Mutations in a minibinder designed against a DNA methyltransferase

Target, a DNA methyltransferase: MRVDIHNPGRKYRVIYADPAWKFGNRNTGGSMTSSAEAHYTVTSLEDMAALPVAQLADEHCLLVMWWVGSMPQEALDLCKAWGFRLVNMNGFVWRKLTKVNRIPVFGMGFATRAGSESALIGVRGKLGQLIKDKSVRAVIEAPVGRHSQKPHEFRKAIEKLCGDVQRIELFARESFPGWDCWGNQAPGEPANDNAEPLALAAGGEV

Starting binder: SAKEKFLPYHKKQDKKREKEGNKILAKFEKEMDKLEKNGGSQEDFRKVRFDTHQKLEKLEEAFMEVVNAKGEKLKKEEEAAQ

Co-folded model of the target and the binder:
């Protein structure tokens, strides 16, 4: 269900986020199509840190947040600003594959060839209260889909890790059963026509 | 098999990506050297790395688009040939 995070009706034991770390949008550098649903708004670190994410968290809450290797300090700063302590910088690792033949991707990168993306794990409260299955593995091999969305396998892994609890995805592009969602491209009607949870700024990379 | 036809295509596309990626990274190295000579700030270095990362991501997206499309096409052709 799409949620207004400035006026949430519940608290969550799982918060899952793939923040827009980059600049490059219609207002600052990058461009999207003219459709409002296709617009990607780059949110500065300061704007993201000011989002009321801490109030979404239950007494015990797990944060799973994707980050980029070019901005590791910004990821740590955001984790802290949202009220979480870092547990594991590589709590989940996506080992990228091609579709169909599942060939490991060896992309271009700085110094070494790229082929993975990582999510950190942060905690509010007690980690031991959050983990229901200790066998969930950090490294998950999955194909790269359209638009390089993070694989759904990670939502399934989080569901197994934490059990049947309230979950929200921030910066969501789609809705999934068992997950509330918030984001510029999250499905459902916006909260109101005069509210802009994200600026009309351009998208980009950081 | 579809996989046997895919692997040479994938290797060819990967070499093409590597060649273009090496050009992007060579430009990155020149820009970093210039900043070191001119006393660039840490923010200047971060900007160059961020801009280069964006170019590498776009290159990966283009690569993934063509290799995934080829893999699907070859699988469909193999299924149709039974």
């Amino acid at each position: 269900m799409r949620v207004d995070i400035h006026n949430p009706g519940r608290k969550y034991r799982v918060i899952y986020a793939d923040p827009a770390w980059k600049f490059g949008n219609r207002n600052t550098g990058g461009s999207m199509t003219s459709s409002a649903e296709a617009h990607y708004t780059v949110t500065s670190l300061e704007d993201m840190a000011a989002l009321p994410v801490a109030q979404l968290a239950d007494e015990h809450c797990l944060l799973v947040m994707w980050w980029v290797g070019s901005m590791p300090q910004e990821a740590l700063d955001l984790c802290k600003a949202w009220g979480f302590r870092l547990v594991n910088m590589n709590g989940f690792v996506w080992r990228k594959l091609t579709k169909v033949n599942r060939i490991p991707v060896f992309g271009m990168g700085f110094a070494t060839r790229a082929g993975s993306e990582s999510a950190l794990i942060g905690v509010r409260g007690k980690l031991g209260q959050l983990i229901k299955d200790k066998s969930v593995r950090a490294v998950i091999e999955a194909p790269v889909g359209r638009h390089s969305q993070k694989p759904h396998e990670f939502r399934k892994a989080i569901e197994k890790l934490c059990g049947d609890v309230q979950r929200i995805e921030l910066f969501a592009r789609e809705s999934f059963p068992g997950w509330d969602c918030w984001g510029n491209q999250a499905p459902g009607e916006p909260a109101n026509d005069n509210a802009e949870p994200l600026a009309l700024a351009a998208g980009g990379e950081v | 098999s579809a996989k046997e036809k895919f692997l040479p295509y994938h290797k060819k596309q990967d070499k093409k990506r590597e060649k273009e990626g090496n050009k992007i990274l060579a430009k990155f190295e020149k820009e970093m050297d210039k900043l070191e000579k001119n006393g660039g700030s840490q923010e200047d270095f971060r900007k160059v790395r961020f801009d280069t990362h964006q170019k590498l991501e776009k290159l990966e997206e283009a690569f993934m688009e063509v290799v995934n499309a080829k893999g699907e096409k070859l699988k469909k052709e193999e299924e149709a040939a039974q």

All structures and outcomes described here were computed predictions, untested by experiment.

The first mutant had asparagine in place of the binder's Gln54, glutamine in place of Glu60 and valine in place of Asn68. Its predicted affinity fell far below that of the starting design, which remained the baseline. Glu60 had formed a salt bridge with target Lys96, Asn68 had hydrogen-bonded to the target backbone at Lys99 and Val144, and Gln54 had made no lasting contact. A valine side chain cannot form hydrogen bonds, but the mutant could not be placed reliably on the target, so the cause stayed uncertain.

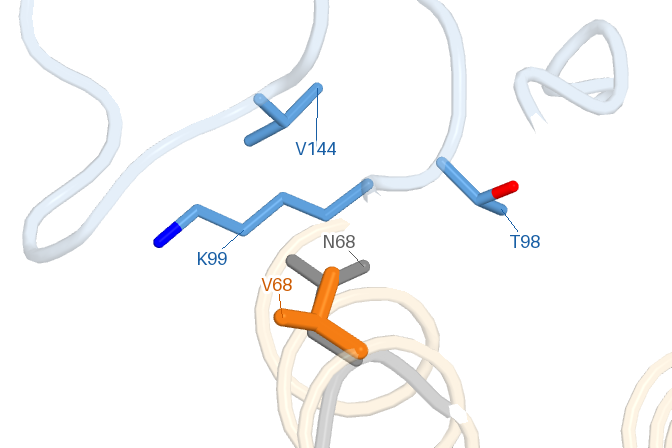
Valine (orange) in place of Asn68 (gray), overlaid on the earlier pose, with target Thr98, Lys99 and Val144 (blue). These views use one predicted model apiece and draw its polar contacts as dashes; the discussion ignores those that don't recur across predictions.

The second mutant put aspartate in place of Asn22, proline in place of Gln54 and arginine in place of Glu60. In the modelled complex, it bound less favorably than the baseline and was dropped. Arg60 hydrogen-bonded to target Ser148 but brought a positive charge beside its former salt-bridge partner, Lys96. Pro54 met target Phe23, while position 22 still only grazed target Met108. Charge repulsion or a proline within the second helix may have been responsible.

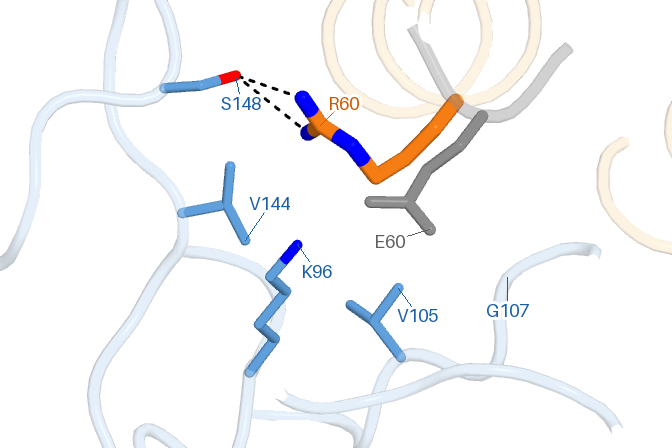
Arginine in place of Glu60, with target Lys96 and Ser148.

When methionines were introduced in place of His10 and Glu61, predicted binding improved, and this mutant became the baseline. Met10 kept the histidine's contact with target Ile103 and also reached Thr98, as did the binder's Phe6. Whereas Glu61 had only brushed target Ser148, Met61 rested against both that residue and Val144. Flexible, nonpolar side chains probably fitted these loops better, although neither mutation was tested alone.

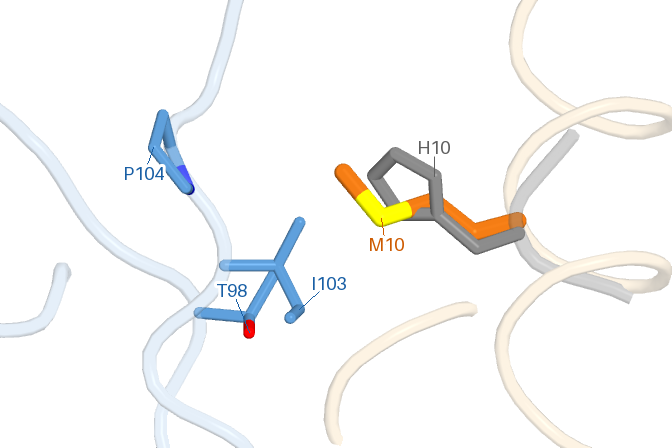
Methionine in place of His10, with target Thr98, Ile103 and Pro104.

With phenylalanine in place of Leu7 and glutamine in place of Met64, the binder was predicted to underperform the baseline by a wide margin. Phe7 lost the leucine's contact with target Ile103, and Gln64 scarcely reached target Thr98, Val105 and Val144, against which the methionine had lain. Binder Lys3, Phe6 and Met10 also lost contacts. A polar amide probably suited the two valines poorly, but the bulkier Phe7 could have contributed. Both mutations were discarded.

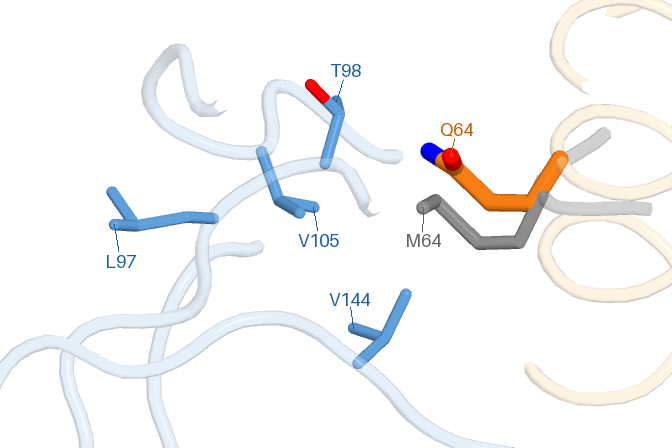
Glutamine in place of Met64, with target Thr98, Val105 and Val144.

Tyrosine in place of Glu43, together with arginine in place of Glu72, conferred a computed affinity about equal to the baseline's. Tyr43 stayed against target Phe23, adding a contact with Arg26 and a hydrogen bond to the Gly24 backbone. Position 72, previously skimming target Lys99 and Val100, now held a positive charge near target Arg146. Gain and penalty may have cancelled, and neither mutation was kept.

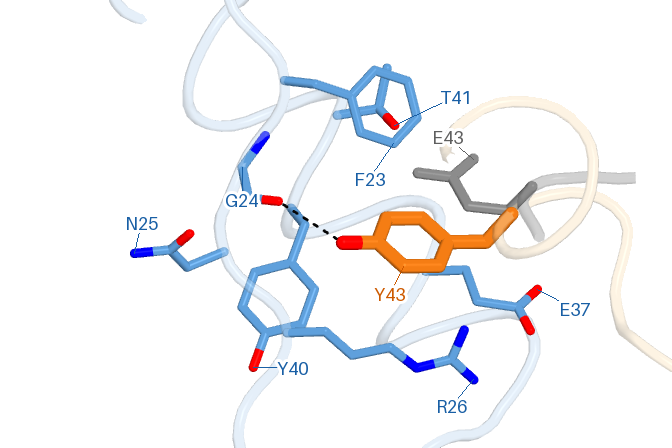
Tyrosine in place of Glu43, with the old binder overlaid on the new pose beside target Phe23, Gly24 and Arg26.

The next mutant had methionine in place of Lys3 and proline in place of Glu60. As modelled, it bound far less favorably than the baseline and was set aside. Met3 retained the contact with target Asn101 and added Ile103, but Pro60 gave up the salt bridge to target Lys96 and offered nothing in return. Nearby, binder Leu56 and Met61 lost contacts too. Proline lacks the backbone hydrogen that a helix uses for bonding, so local distortion was a plausible cause.

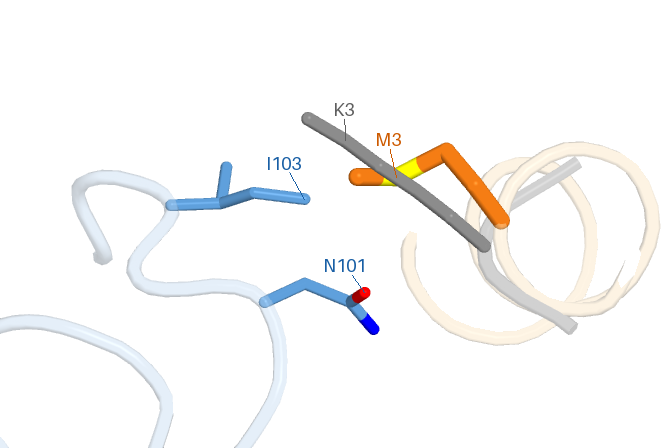
Methionine in place of Lys3, with target Asn101 and Ile103.

When methionine was put in place of Phe50, predicted binding was essentially unchanged, and the baseline stood. The ring had touched target Trp21, Lys22, Phe23, Ser70 and Met71, whereas methionine reached only Trp21 and Met71. The ring's broader coverage apparently added little.

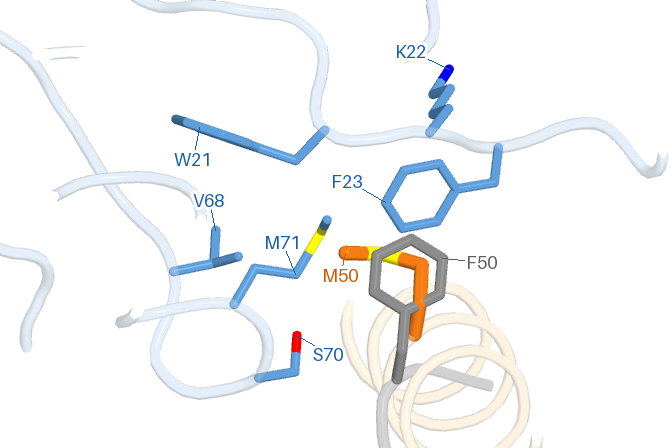
Methionine in place of Phe50, with target Trp21, Lys22, Phe23 and Met71.

With asparagine in place of Arg17, the binder was expected to outbind the baseline, and the mutation was carried forward. Arg17 had hydrogen-bonded to the backbone of target Phe106 and leaned on Gly107, but it also lay close to the positively charged target Arg113. The short, neutral asparagine made only glancing contacts. Relief from repulsion therefore seemed to outweigh the interactions given up.

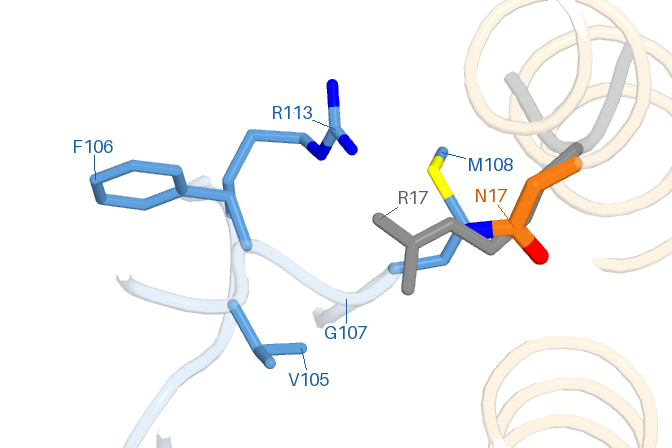
Asparagine in place of Arg17, with target Phe106, Gly107 and Arg113.

The predicted affinity conferred by valine in place of Met64 roughly matched that of the baseline, so methionine stayed. Valine no longer reached target Thr98 but still sat against Val105 and Val144. This suggested that nonpolar contact with those two residues mattered more than side-chain length.

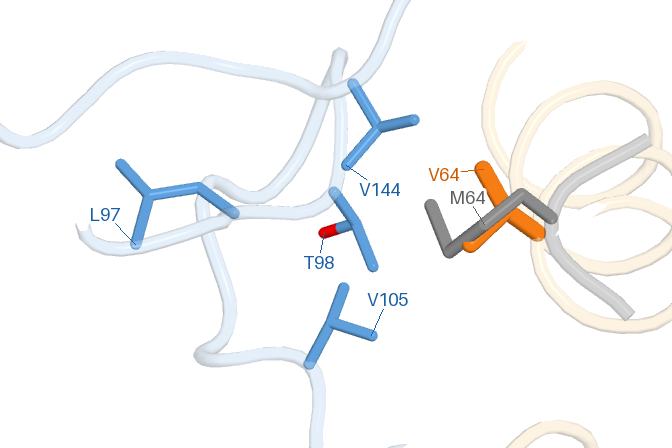
Valine in place of Met64, with target Thr98, Val105 and Val144.

Another mutant combined alanine in place of Met10, leucine in place of Phe50 and serine in place of Asn68. In the computed complex, it bound far less favorably than the baseline and was not kept. The binder shifted on the target. Ala10 lost target Thr98 and hardly reached Ile103, Leu50 retained only target Met71, and Ser68 lacked the hydrogen bonds to the target backbone at Lys99 and Val144. Shortening three interface side chains probably loosened the fit, though their shares could not be separated.

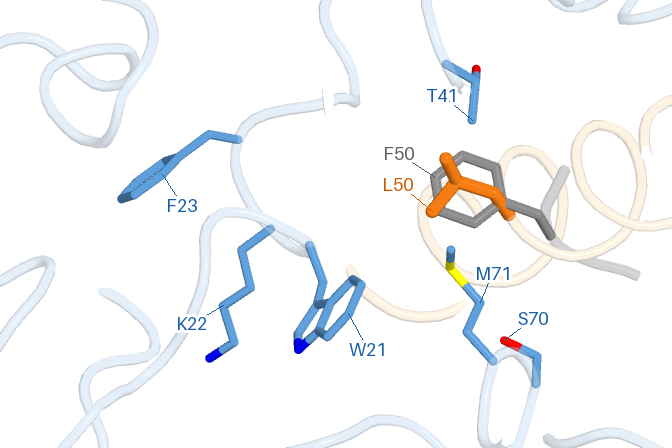
Leucine in place of Phe50, with target Trp21, Lys22, Phe23 and Met71.

When glutamine was introduced in place of Asn17, aspartate in place of His53 and phenylalanine in place of Glu60, predicted binding improved, giving a new baseline. Gln17 restored the hydrogen bond to the backbone of target Phe106 without arginine's charge, and touched Gly107 and Met108. Asp53 kept the histidine's contacts with target Ser70 and Phe110, lost Val68 and gained a hydrogen bond to Ser70. Phe60 surrendered the salt bridge but spread across target Lys96, Val105, Phe106, Gly107 and Val144, and removed a negative charge from beside target Glu117, although binder Glu57 now lay near that residue. Broad packing may have compensated for the ion pair, but the gain belonged to the three mutations together.

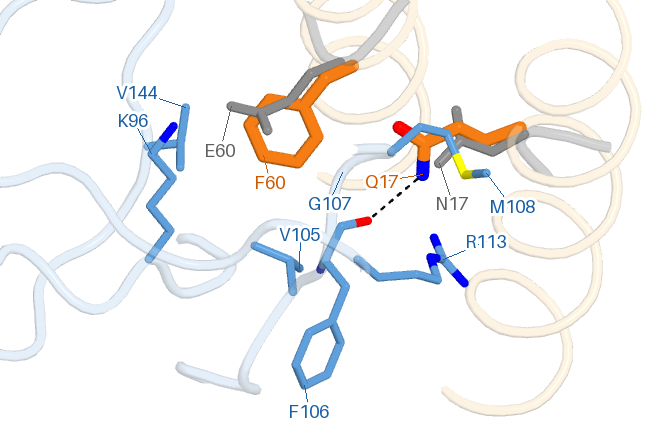
Phenylalanine in place of Glu60 and glutamine in place of Asn17, with target Lys96, Val105, Phe106, Met108 and Val144.

Carrying lysine in place of Arg49 and phenylalanine in place of Gly71, the binder was predicted to underperform the baseline, and both mutations were dropped. Lys49 lay against target Phe110, as arginine had. Phe71 engaged target Val100, which glycine had merely brushed, and also Asn101. However, binder Lys3, Phe6 and Leu7 each lost a contact with that same loop, suggesting that the new ring disturbed the seating of the first helix.

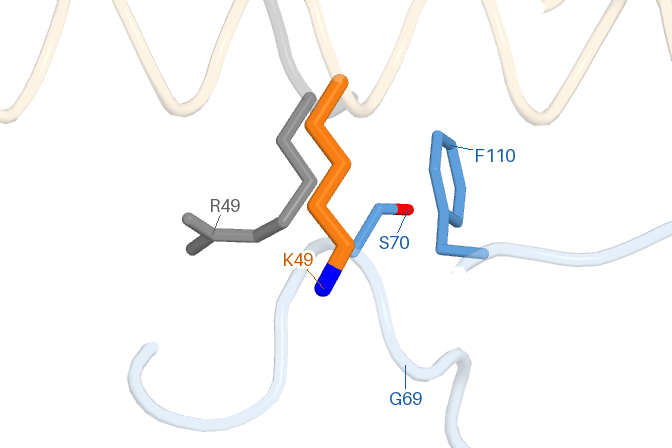
Lysine in place of Arg49, with target Gly69, Ser70 and Phe110.

Leucine in place of Arg49, with isoleucine in place of Phe63, gave a predicted affinity level with that of the baseline, which was retained. Leu49 kept the contact with target Phe110 and added Ser70, while Ile63 lost the ring's contact with target Val105. Either the effects were small or they offset each other.

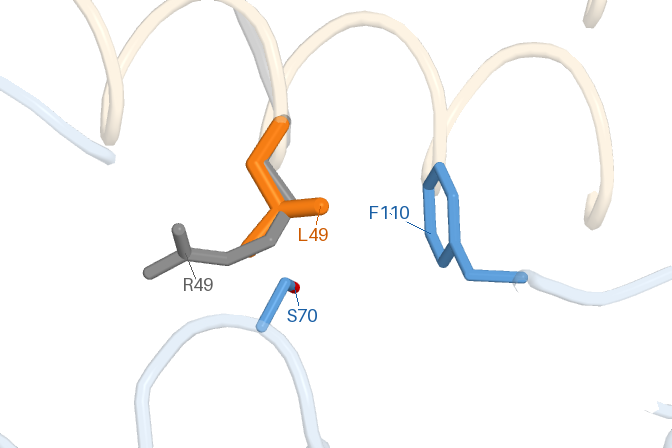
Leucine in place of Arg49, with target Ser70 and Phe110.

Leucine in place of Phe50 was then modelled alone, and the mutant bound about as favorably as the baseline. Of the ring's partners on the target, Trp21, Lys22, Phe23 and Met71, leucine kept only Lys22, while binder Arg49 gained a hydrogen bond to the backbone of target Ser70. The mutation was not adopted, but its tolerance hinted that the earlier loss with Leu50 owed more to the accompanying Ala10 or Ser68.

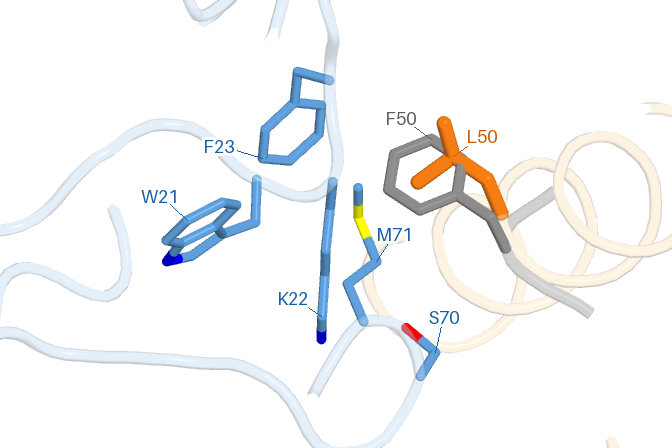
Leucine in place of Phe50, with target Trp21, Lys22, Phe23, Ser70 and Met71.

With isoleucine in place of Leu7 and glutamine in place of Glu72, the binder was expected to track the baseline closely, and neither mutation was taken up. Their respective contacts with target Ile103 and Val100 became marginal, which implied that neither contact contributed much.

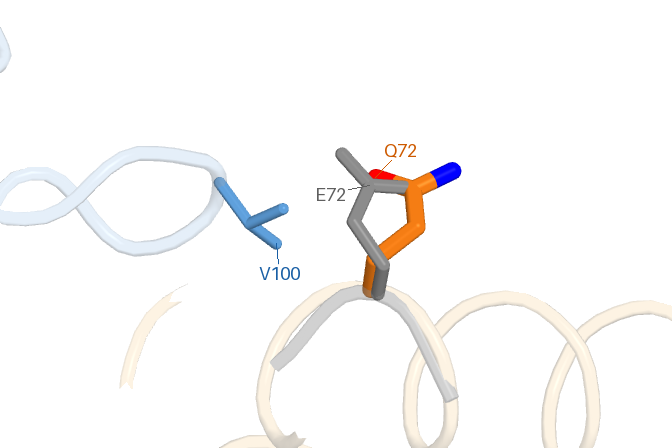
Glutamine in place of Glu72, with target Val100.

The best design overall carried Met10, Gln17, Asp53, Phe60 and Met61, and was predicted to bind far better than the starting binder.

Final binder: SAKEKFLPYMKKQDKKQEKEGNKILAKFEKEMDKLEKNGGSQEDFRKVRFDTDQKLEKLFMAFMEVVNAKGEKLKKEEEAAQ

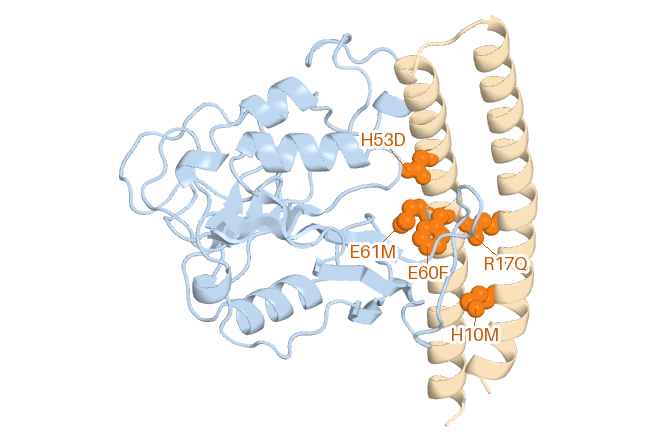
The final complex, with the target pale blue, the binder pale orange and side chains that differed from the start as orange spheres.

The predictions favored nonpolar side chains at binder positions 60, 61 and 64, around target Val105 and Val144, and methionine at position 10 against target Ile103. They also favored neutral amides that reached the target backbone, Gln17 and Asn68, and aspartate at position 53 beside target Ser70. Much of this evidence came from combined mutations. The salt bridges from binder Asp14 and Arg46 to target Arg113 and Glu74, and the packing of binder Leu25, Phe28 and Thr52 around target Phe110, persisted but were never tested, while position 50 accepted other sizeable nonpolar residues. The predictions disfavored positive charge near target Arg113, as well as mutants that brought it near target Lys96, put proline in the binder's second helix, made position 64 polar, replaced Asn68 or added bulk at position 71.